Refining a minibinder against a DUF3568 family protein

The target was a DUF3568 family protein from a Deltaproteobacteria bacterium: MGKSKAVGWAALLLMLAGGCAGLEPVSQKDMESRIYDAPYELVFKAVVSVLEQKGHRITKAEREQGLIDTEPVEVKYRRVRISAEVRPVGKQRTEVRARIELAERGLMGSTYKPEPPKMTMYDDLFTEIELQVYREHFLKIERK

The starting design was a helical minibinder of 92 residues: SEVEEYAAEVLASLRRALRRLRKSPKPTKAEVEELLRLLRRLFEKGDAAADDDDEAPRDRKVRRKARRAARRIILDYIRQREEEEEEEEEEE

In silico complex, binder last:
């Protein structure tokens, strides 16, 4: 029986990464965050790097508060803006909460209307951040 | 099954690549990118993307289990290297 409380905690974290549409406990808010097994400084740098690699221009990167914001990017009738909040939840654990703001306009329209982002957009973002976290770890080792 | 064999092959490749990296004091950029490509194969729908149909529940469970294993493998390596570097600094 040894670790029932730890098992319960892990199950809650798995719900955050579930990716199922329409479930109340795993709503869009649950898909908007992920916890990484890395220190704050490394994760913050990884998020900035990923957003730049995706073509987003960083307009705010406040290390003290963990706030990152970007300029909207327009491609083919779509406008995308990504913002993120990075906060420590342990010495080697860091949470990233992201907000993807998607807007589209029709062929005939000149006005962009908000559209909910697809769950795959969040999953892809958080996966790229995970890979970058590992890359940043290796870059730290390589410099020595 | 095919998914189990694929996942096992990628995990074995990951372990071999990390074993080689442990023999060198510094991983090269190319070696790091190769490791990340192996991880991406487990995190994306590589071969499964060609099948666009519903993935069998067993195969989905196998992929999820493989991702967890890969994360443990790479994080253990990273932590061990960081511990070795701390010991090295103390030996000044």
């Amino acid at each position: 029986m040894g670790k029932s409380k730890a098992v319960g905690w892990a199950a809650l974290l798995l719900m955050l990464a579930g990716g199922c549409a329409g479930l109340e406990p795993v709503s869009q808010k649950d898909m908007e965050s992920r916890i990484y097994d890395a220190p704050y400084e490394l994760v913050f740098k990884a998020v900035v790097s990923v957003l730049e690699q995706k073509g987003h221009r960083i307009t705010k990167a406040e290390r003290e508060q963990g706030l990152i914001d970007t300029e909207p990017v327009e491609v083919k009738y779509r406008r995308v803006r990504i913002s993120a909040e990075v906060r420590p939840v342990g010495k080697q654990r860091t949470e990233v909460r992201a907000r993807i703001e998607l807007a589209e306009r029709g062929l005939m329209g000149s006005t962009y209307k908000p559209e909910p982002p697809k769950m795959t957009m969040y999953d892809d973002l958080f996966t790229e951040i995970e890979l970058q976290v590992y890359r940043e770890h290796f870059l730290k080792i390589e410099r020595k | 099954s095919e998914v189990e064999e694929y996942a096992a092959e990628v995990l074995a490749s990951l372990r071999r690549a990390l074993r080689r990296l442990r023999k060198s004091p510094k991983p090269t950029k190319a070696e790091v990118e190769e490791l990340l490509r192996l991880l991406r194969r487990l995190f994306e729908k590589g071969d499964a993307a060609a099948d666009d149909d519903d993935e069998a529940p067993r195969d989905r469970k196998v992929r999820r289990k493989a991702r967890r294993a890969a994360r443990r493998i790479i994080l253990d390596y990273i932590r061990q290297r960081e511990e070795e570097e701390e010991e090295e600094e103390e030996e000044e």

The site lay along a target helix, where Leu131, Tyr134, Phe138 and Ile141 formed a hydrophobic strip bordered by charges. The binder covered it with its second and third helices. In what follows, Arg34, Asp37 and all residues numbered above 100 belong to the target, and every swap is in the binder. The structures and the changes in binding all came from a model's predictions, with nothing measured.

Trial 1 changed glutamate 33 to valine, arginine 40 to lysine, leucine 75 to glutamine and isoleucine 78 to valine. Glu33 and Arg40 had formed salt bridges with Arg135 and Glu128, while Leu75 and Ile78 covered the target's aromatic rings. The variant ranked far worse than the start. The binder shifted, and of the new residues only Lys40 even grazed the target, suggesting that too much charge pairing and packing had gone at once.

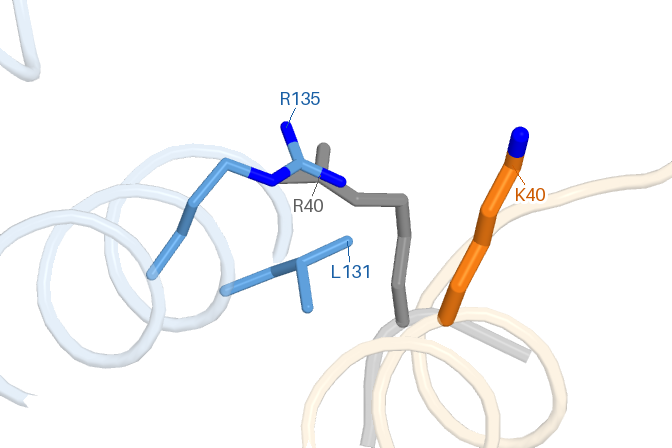
Arginine 40 to lysine near target Leu131 and Arg135, with the old binder laid onto the new pose (old side chain gray, new orange, target blue). Only one of the repeated predictions is pictured each time, with dashes for its possible hydrogen bonds; a bond that most other predictions lack is treated as absent in the text.

Trial 2 changed glutamate 33 to arginine, arginine 40 to histidine, phenylalanine 43 to aspartate and leucine 75 to isoleucine. Phe43 had rested against Thr127, Glu130 and Leu131. This scored far below the start, and the model could not place the binder reliably. Repulsion was a plausible cause, with Arg33 facing Arg135 and Asp43 facing Glu130.

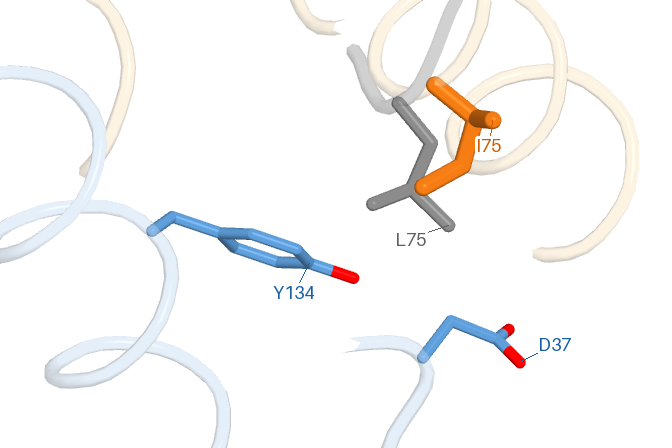
Leucine 75 to isoleucine near target Asp37 and Tyr134, laid onto the earlier pose.

Trial 3 changed valine 32 to glutamine and arginine 81 to lysine, where the old residues had touched Phe138 and Ile141, respectively. The pair was predicted to strengthen binding, and this became the working design. Gln32 stayed against Phe138 and added a hydrogen bond to Glu142, while Lys81 only brushed Ile141. Glutamine may suit the border between greasy and charged surface, though neither swap was tested alone.

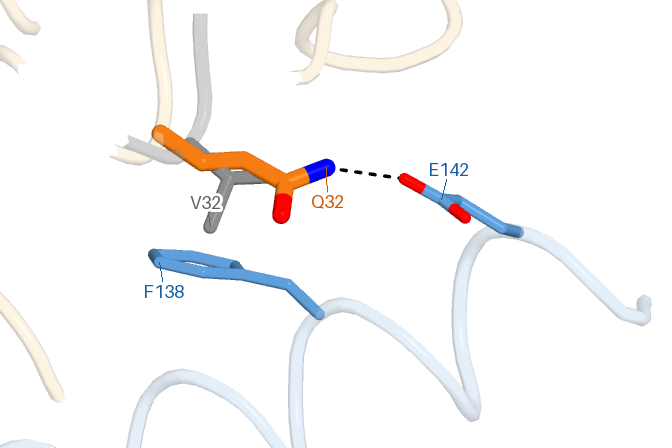
Valine 32 to glutamine, with target Phe138 and Glu142.

Trial 4 changed leucine 39 to methionine, arginine 40 to phenylalanine, arginine 71 to lysine and tyrosine 77 to methionine. Leu39 had touched Leu131 and Tyr134, Tyr77 had touched Phe138, and the arginines had paired with Glu128 and Glu130. The variant ranked far worse than the working design. No dependable arrangement emerged, so contacts could not identify the cause.

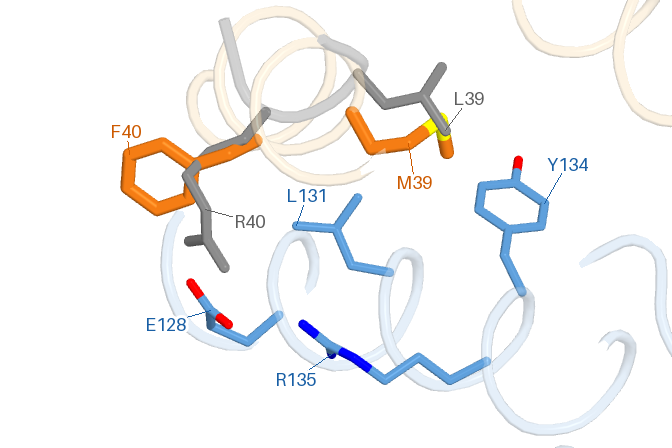
Arginine 40 to phenylalanine and leucine 39 to methionine near target Glu128, Leu131, Tyr134 and Arg135, laid onto the earlier pose.

Trial 5 changed arginine 40 to methionine and leucine 75 to tyrosine, replacing partners of Glu128 and Tyr134. Binding was predicted to weaken greatly. In a shifted pose, Tyr75 hydrogen bonded to the backbone of target Asp37, and Met40 touched Leu131 without a salt bridge. The lost charge or the bulkier ring may have outweighed the new bond.

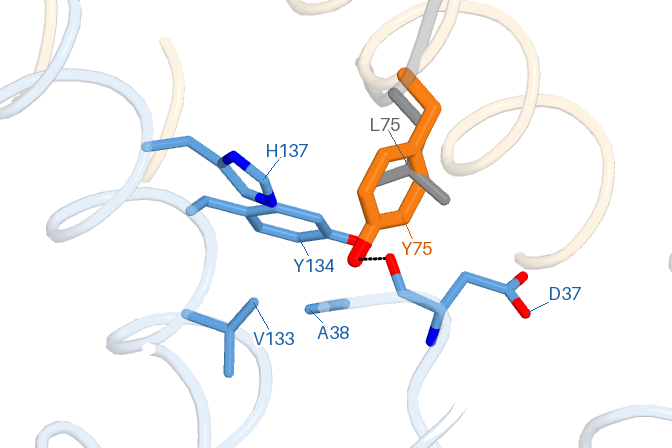
Leucine 75 to tyrosine near target Asp37, Tyr134 and His137, with the old binder laid onto the new pose.

Trial 6 changed lysine 26 to tyrosine, leucine 39 to tryptophan, arginine 40 to leucine and glutamate 85 to histidine. Lys26, in a loop, and Glu85 had both contacted Lys144, while the other two met Leu131. The result scored below the working design. Tyr26 and His85 settled on Ile141, and the Glu128 bridge vanished. Trp39 spread across Glu130 and Leu131 as Phe43 lost both, so the large ring may have displaced its neighbor.

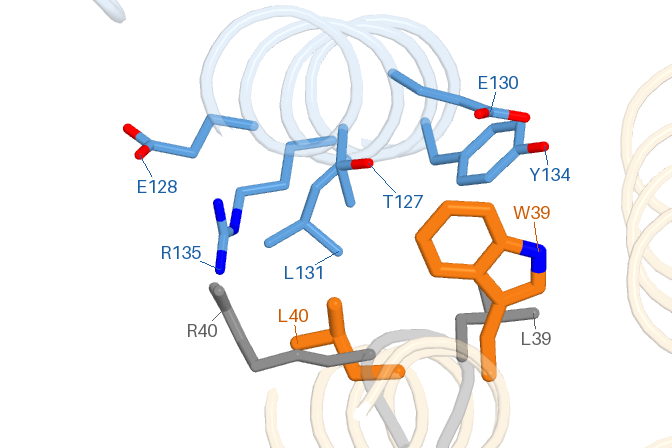
Leucine 39 to tryptophan and arginine 40 to leucine, with target Glu128, Glu130, Leu131 and Tyr134.

Trial 7 changed leucine 35 to methionine and arginine 71 to tyrosine. Leu35 had leaned on Phe138, and Arg71 had paired with Glu130 despite lying near target Arg34. The variant ranked far worse, and its placement was uncertain. Neutral tyrosine cannot make that salt bridge, which perhaps mattered more than relieving the repulsion.

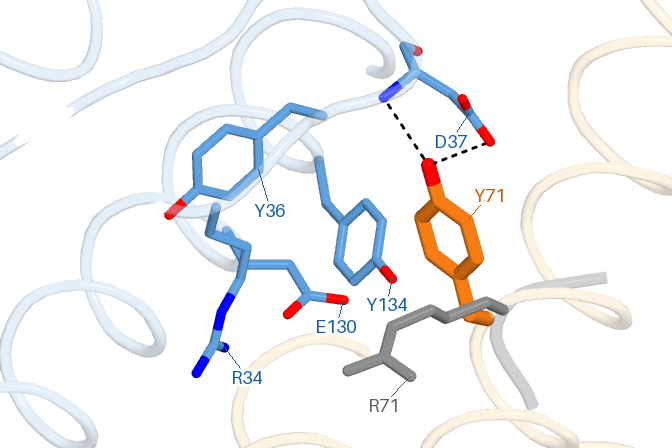
Arginine 71 to tyrosine, with target Arg34, Glu130 and Tyr134.

Trial 8 changed lysine 26 to glutamate and phenylalanine 43 to tyrosine. Lys26 had bonded to the Lys144 backbone, and Phe43 had covered the Leu131 end of the strip. The variant was predicted to bind much more weakly. Tyr43 hydrogen bonded to Glu130 but left Leu131, and Glu26 lay against Glu142. Either poorer hydrophobic packing or the neighboring acids could explain the drop.

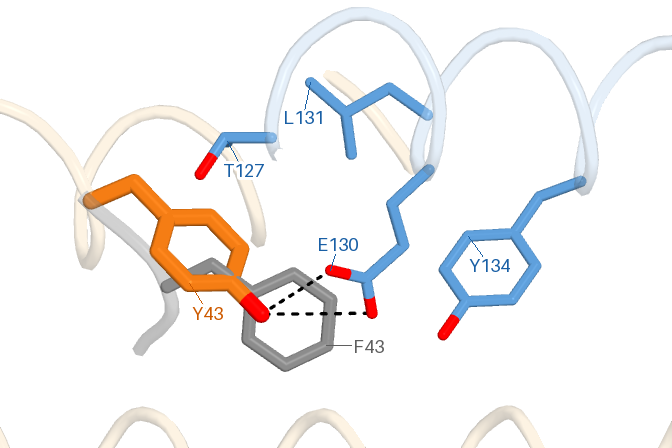
Phenylalanine 43 to tyrosine, with target Thr127, Glu130, Leu131 and Tyr134.

Trial 9 changed lysine 29 to arginine and phenylalanine 43 to leucine. Lys29 had only skimmed Glu142, at the opposite end from Phe43. The ranking hardly moved, and neither swap was kept. Arg29 found no lasting partner, while Leu43 retained Thr127 and Glu130, suggesting that a ring was not essential there.

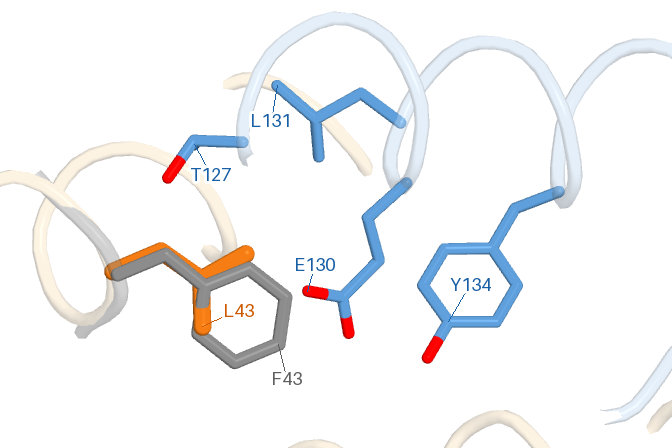
Phenylalanine 43 to leucine, with target Thr127, Glu130, Leu131 and Tyr134.

Trial 10 changed arginine 71 to isoleucine and leucine 75 to methionine, at the contacts with Glu130 and Tyr134. It scored far below the working design. Both new residues still touched those partners, but the Glu130 salt bridge was gone, as was the bond from Lys26 to Lys144. The missing charge pair seemed the likeliest cause.

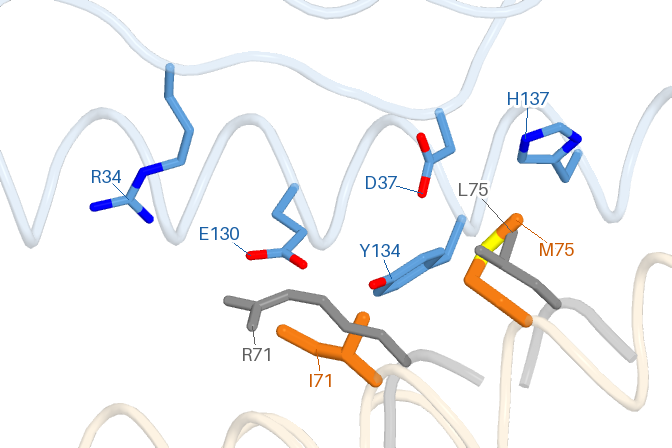
Arginine 71 to isoleucine and leucine 75 to methionine, with target Arg34, Asp37, Glu130 and Tyr134.

Trial 11 changed arginine 71 to tyrosine and isoleucine 78 to threonine, replacing partners of Glu130 and His137. Predicted binding weakened sharply, and the model gave no trustworthy complex. A smaller, polar residue at 78 may have compounded the loss of the arginine.

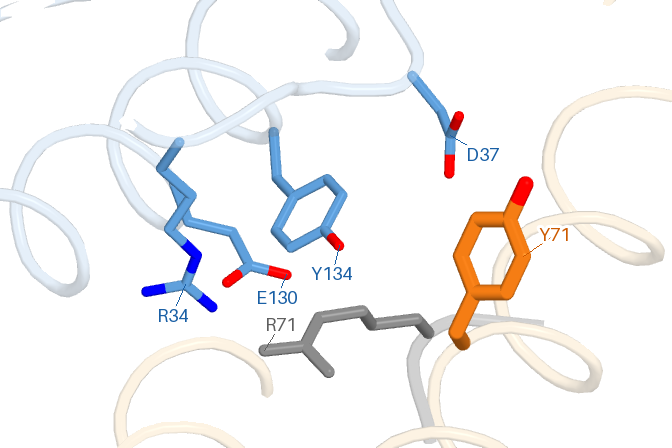
Arginine 71 to tyrosine near target Arg34, Asp37, Glu130 and Tyr134, laid onto the earlier pose.

Trial 12 changed glutamate 33 to lysine, arginine 40 to leucine, phenylalanine 43 to glutamine and glutamate 85 to valine. Their partners had included Arg135, Glu128, Leu131 and Lys144, respectively. The variant ranked worse. Gln43 hydrogen bonded to Asp124 and Thr127, and Leu40 and Val85 kept some packing, but this apparently did not repay the lost bridges to Arg135 and Glu128.

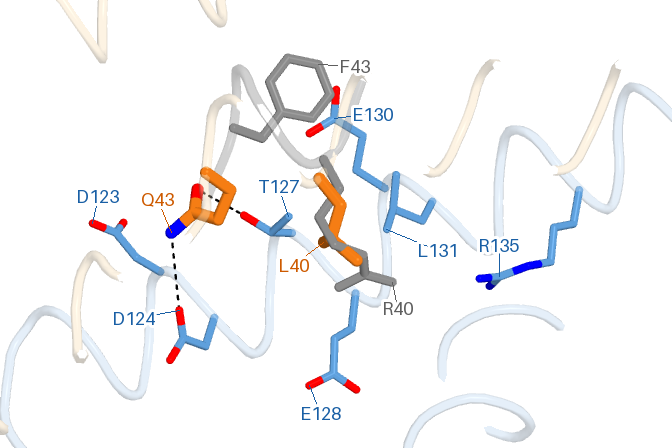
Phenylalanine 43 to glutamine and arginine 40 to leucine, with target Asp124, Thr127, Glu128 and Leu131.

Trial 13 changed lysine 29 to arginine and leucine 75 to methionine, revisiting the faint contact with Glu142 and the packing against Tyr134. This variant was predicted to bind more tightly and became the working design. Arg29 formed a salt bridge with Glu142, and flexible Met75 reached target Asp37 as well as Tyr134. Both plausibly helped, though each had appeared earlier without a gain, so their value seemed to depend on the accompanying swaps.

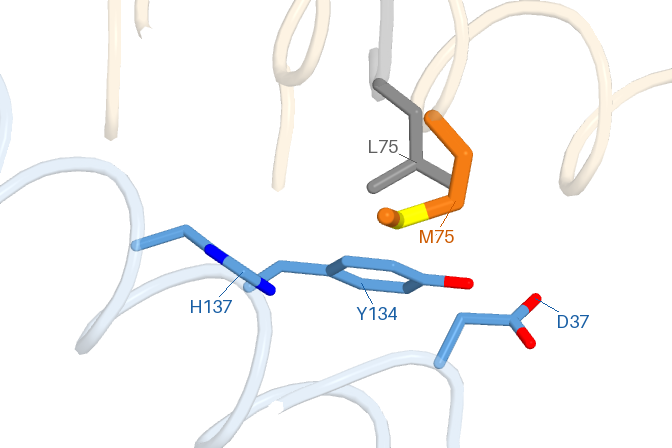
Leucine 75 to methionine, with target Asp37, Tyr134 and His137.

Trial 14 changed methionine 75 to glutamine and glutamate 89 to leucine. Met75 had lain against Asp37 and Tyr134, and Glu89 had paired with Lys144. The result scored below the working design. The binder moved, Gln75 traded its packing for a hydrogen bond to target Asp37, and Leu89 made no lasting contact. An amide may cover Tyr134 poorly, though the lost bridge could also have counted.

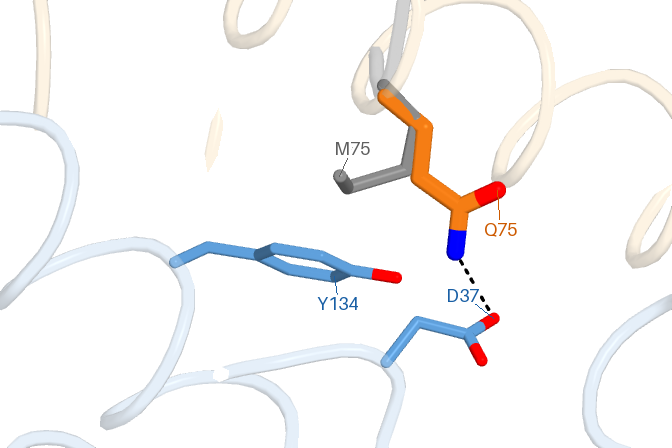
Methionine 75 to glutamine near target Asp37 and Tyr134, with the old binder laid onto the new pose.

Trial 15 changed glutamate 85 to glutamine and glutamate 91 to alanine. Glu85 had touched Lys144, while Glu91 had no regular partner. Predicted binding was essentially unchanged, and the working design stood. Gln85 added a hydrogen bond to the Ile141 backbone, without evident benefit.

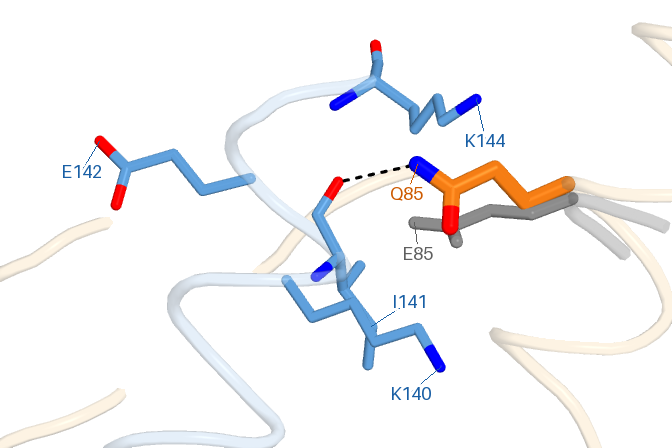
Glutamate 85 to glutamine, with target Lys140, Ile141, Glu142 and Lys144.

Trial 16 changed glutamate 44 to aspartate and isoleucine 73 to leucine, neither of which had consistently touched the target. It scored about level and was not kept. Asp44 just grazed Thr127, so these conservative swaps were probably too peripheral to matter.

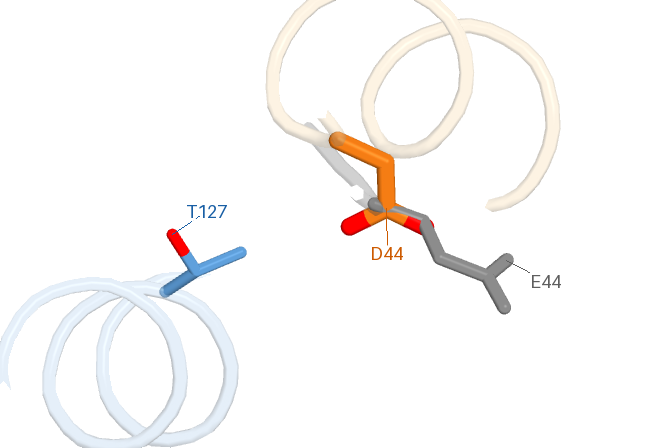
Glutamate 44 to aspartate, with target Thr127.

Trial 17 changed alanine 12 to arginine, glutamate 33 to aspartate, isoleucine 74 to valine and glutamate 85 to glutamine. Ala12 lay outside the interface, Glu33 by now only brushed Arg135, Ile74 touched Tyr134 and Phe138, and Glu85 touched Lys144. The variant ranked better and became the working design. Asp33 restored the Arg135 salt bridge, Val74 kept Tyr134, and Gln85 bonded to the Ile141 backbone, while Arg12 stayed out of contact. Nearby, Gln32 gained a hydrogen bond to Arg135. Since Gln85 had brought no gain in trial 15, the network around Arg135 was a plausible explanation, but no swap was isolated.

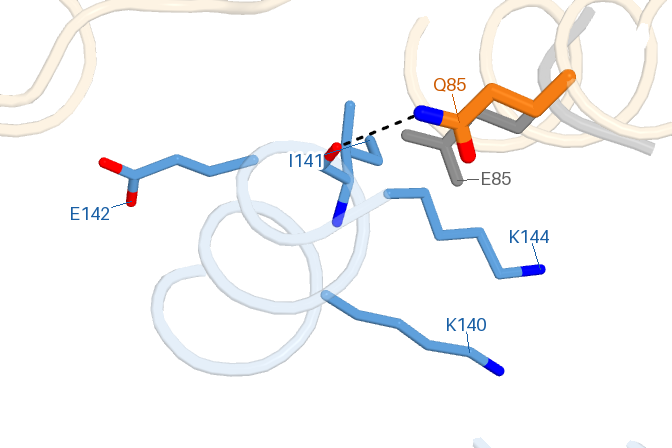
Glutamate 85 to glutamine, with target Lys140, Ile141, Glu142 and Lys144.

Trial 18 changed lysine 45 to arginine and arginine 63 to methionine, at positions without stable target contacts. It ranked about the same and was not kept. Neither new residue engaged the target, which probably explained the result.

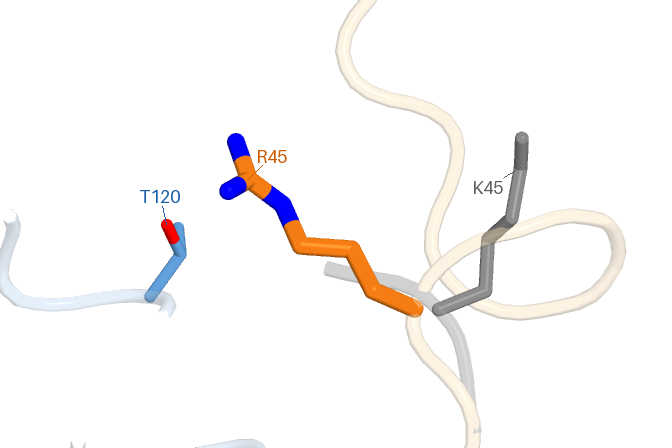
Lysine 45 to arginine, with target Thr120.

The best design came from trial 17 and also carried the swaps of trials 3 and 13. It ranked far better than the start, with a confidently predicted interface: SEVEEYAAEVLRSLRRALRRLRKSPKPTRAEQDELLRLLRRLFEKGDAAADDDDEAPRDRKVRRKARRAARRIVMDYIRQKEEEQEEEEEEE

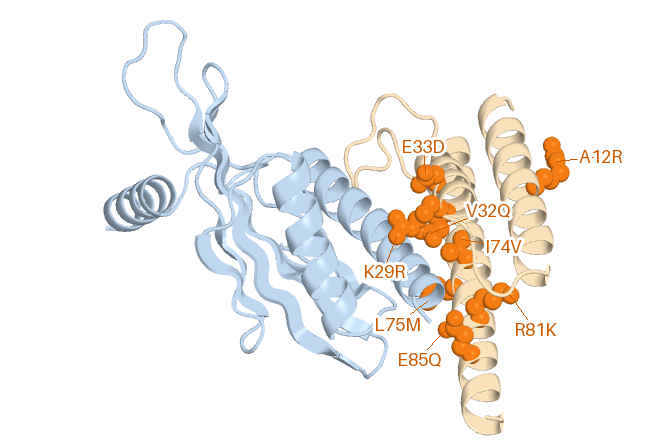
The final complex, with the target pale blue, the binder pale orange and side chains that differ from the start as orange spheres.

The predictions favored a hydrophobic face with matching charges around it. Binder Leu35, Leu36, Leu39, Phe43, Val74, Met75, Tyr77 and Ile78 covered the strip from Leu131 to Ile141. At its edges, Arg40 paired with Glu128, Arg71 with Glu130, Arg29 with Glu142 and Asp33 with Arg135, while glutamines at 32 and 85 combined packing with hydrogen bonds.

Because the swaps came in groups, the cautions remain inferences. Every variant that lost Arg40 or Arg71 ranked worse, even with lysine in its place. The predictions also favored an acid over a base at 33, phenylalanine or leucine over more polar residues at 43, methionine or leucine over glutamine or tyrosine at 75, and isoleucine over smaller residues at 78. They favored new hydrogen bonds only in designs that also kept the target's strip covered and its charges paired.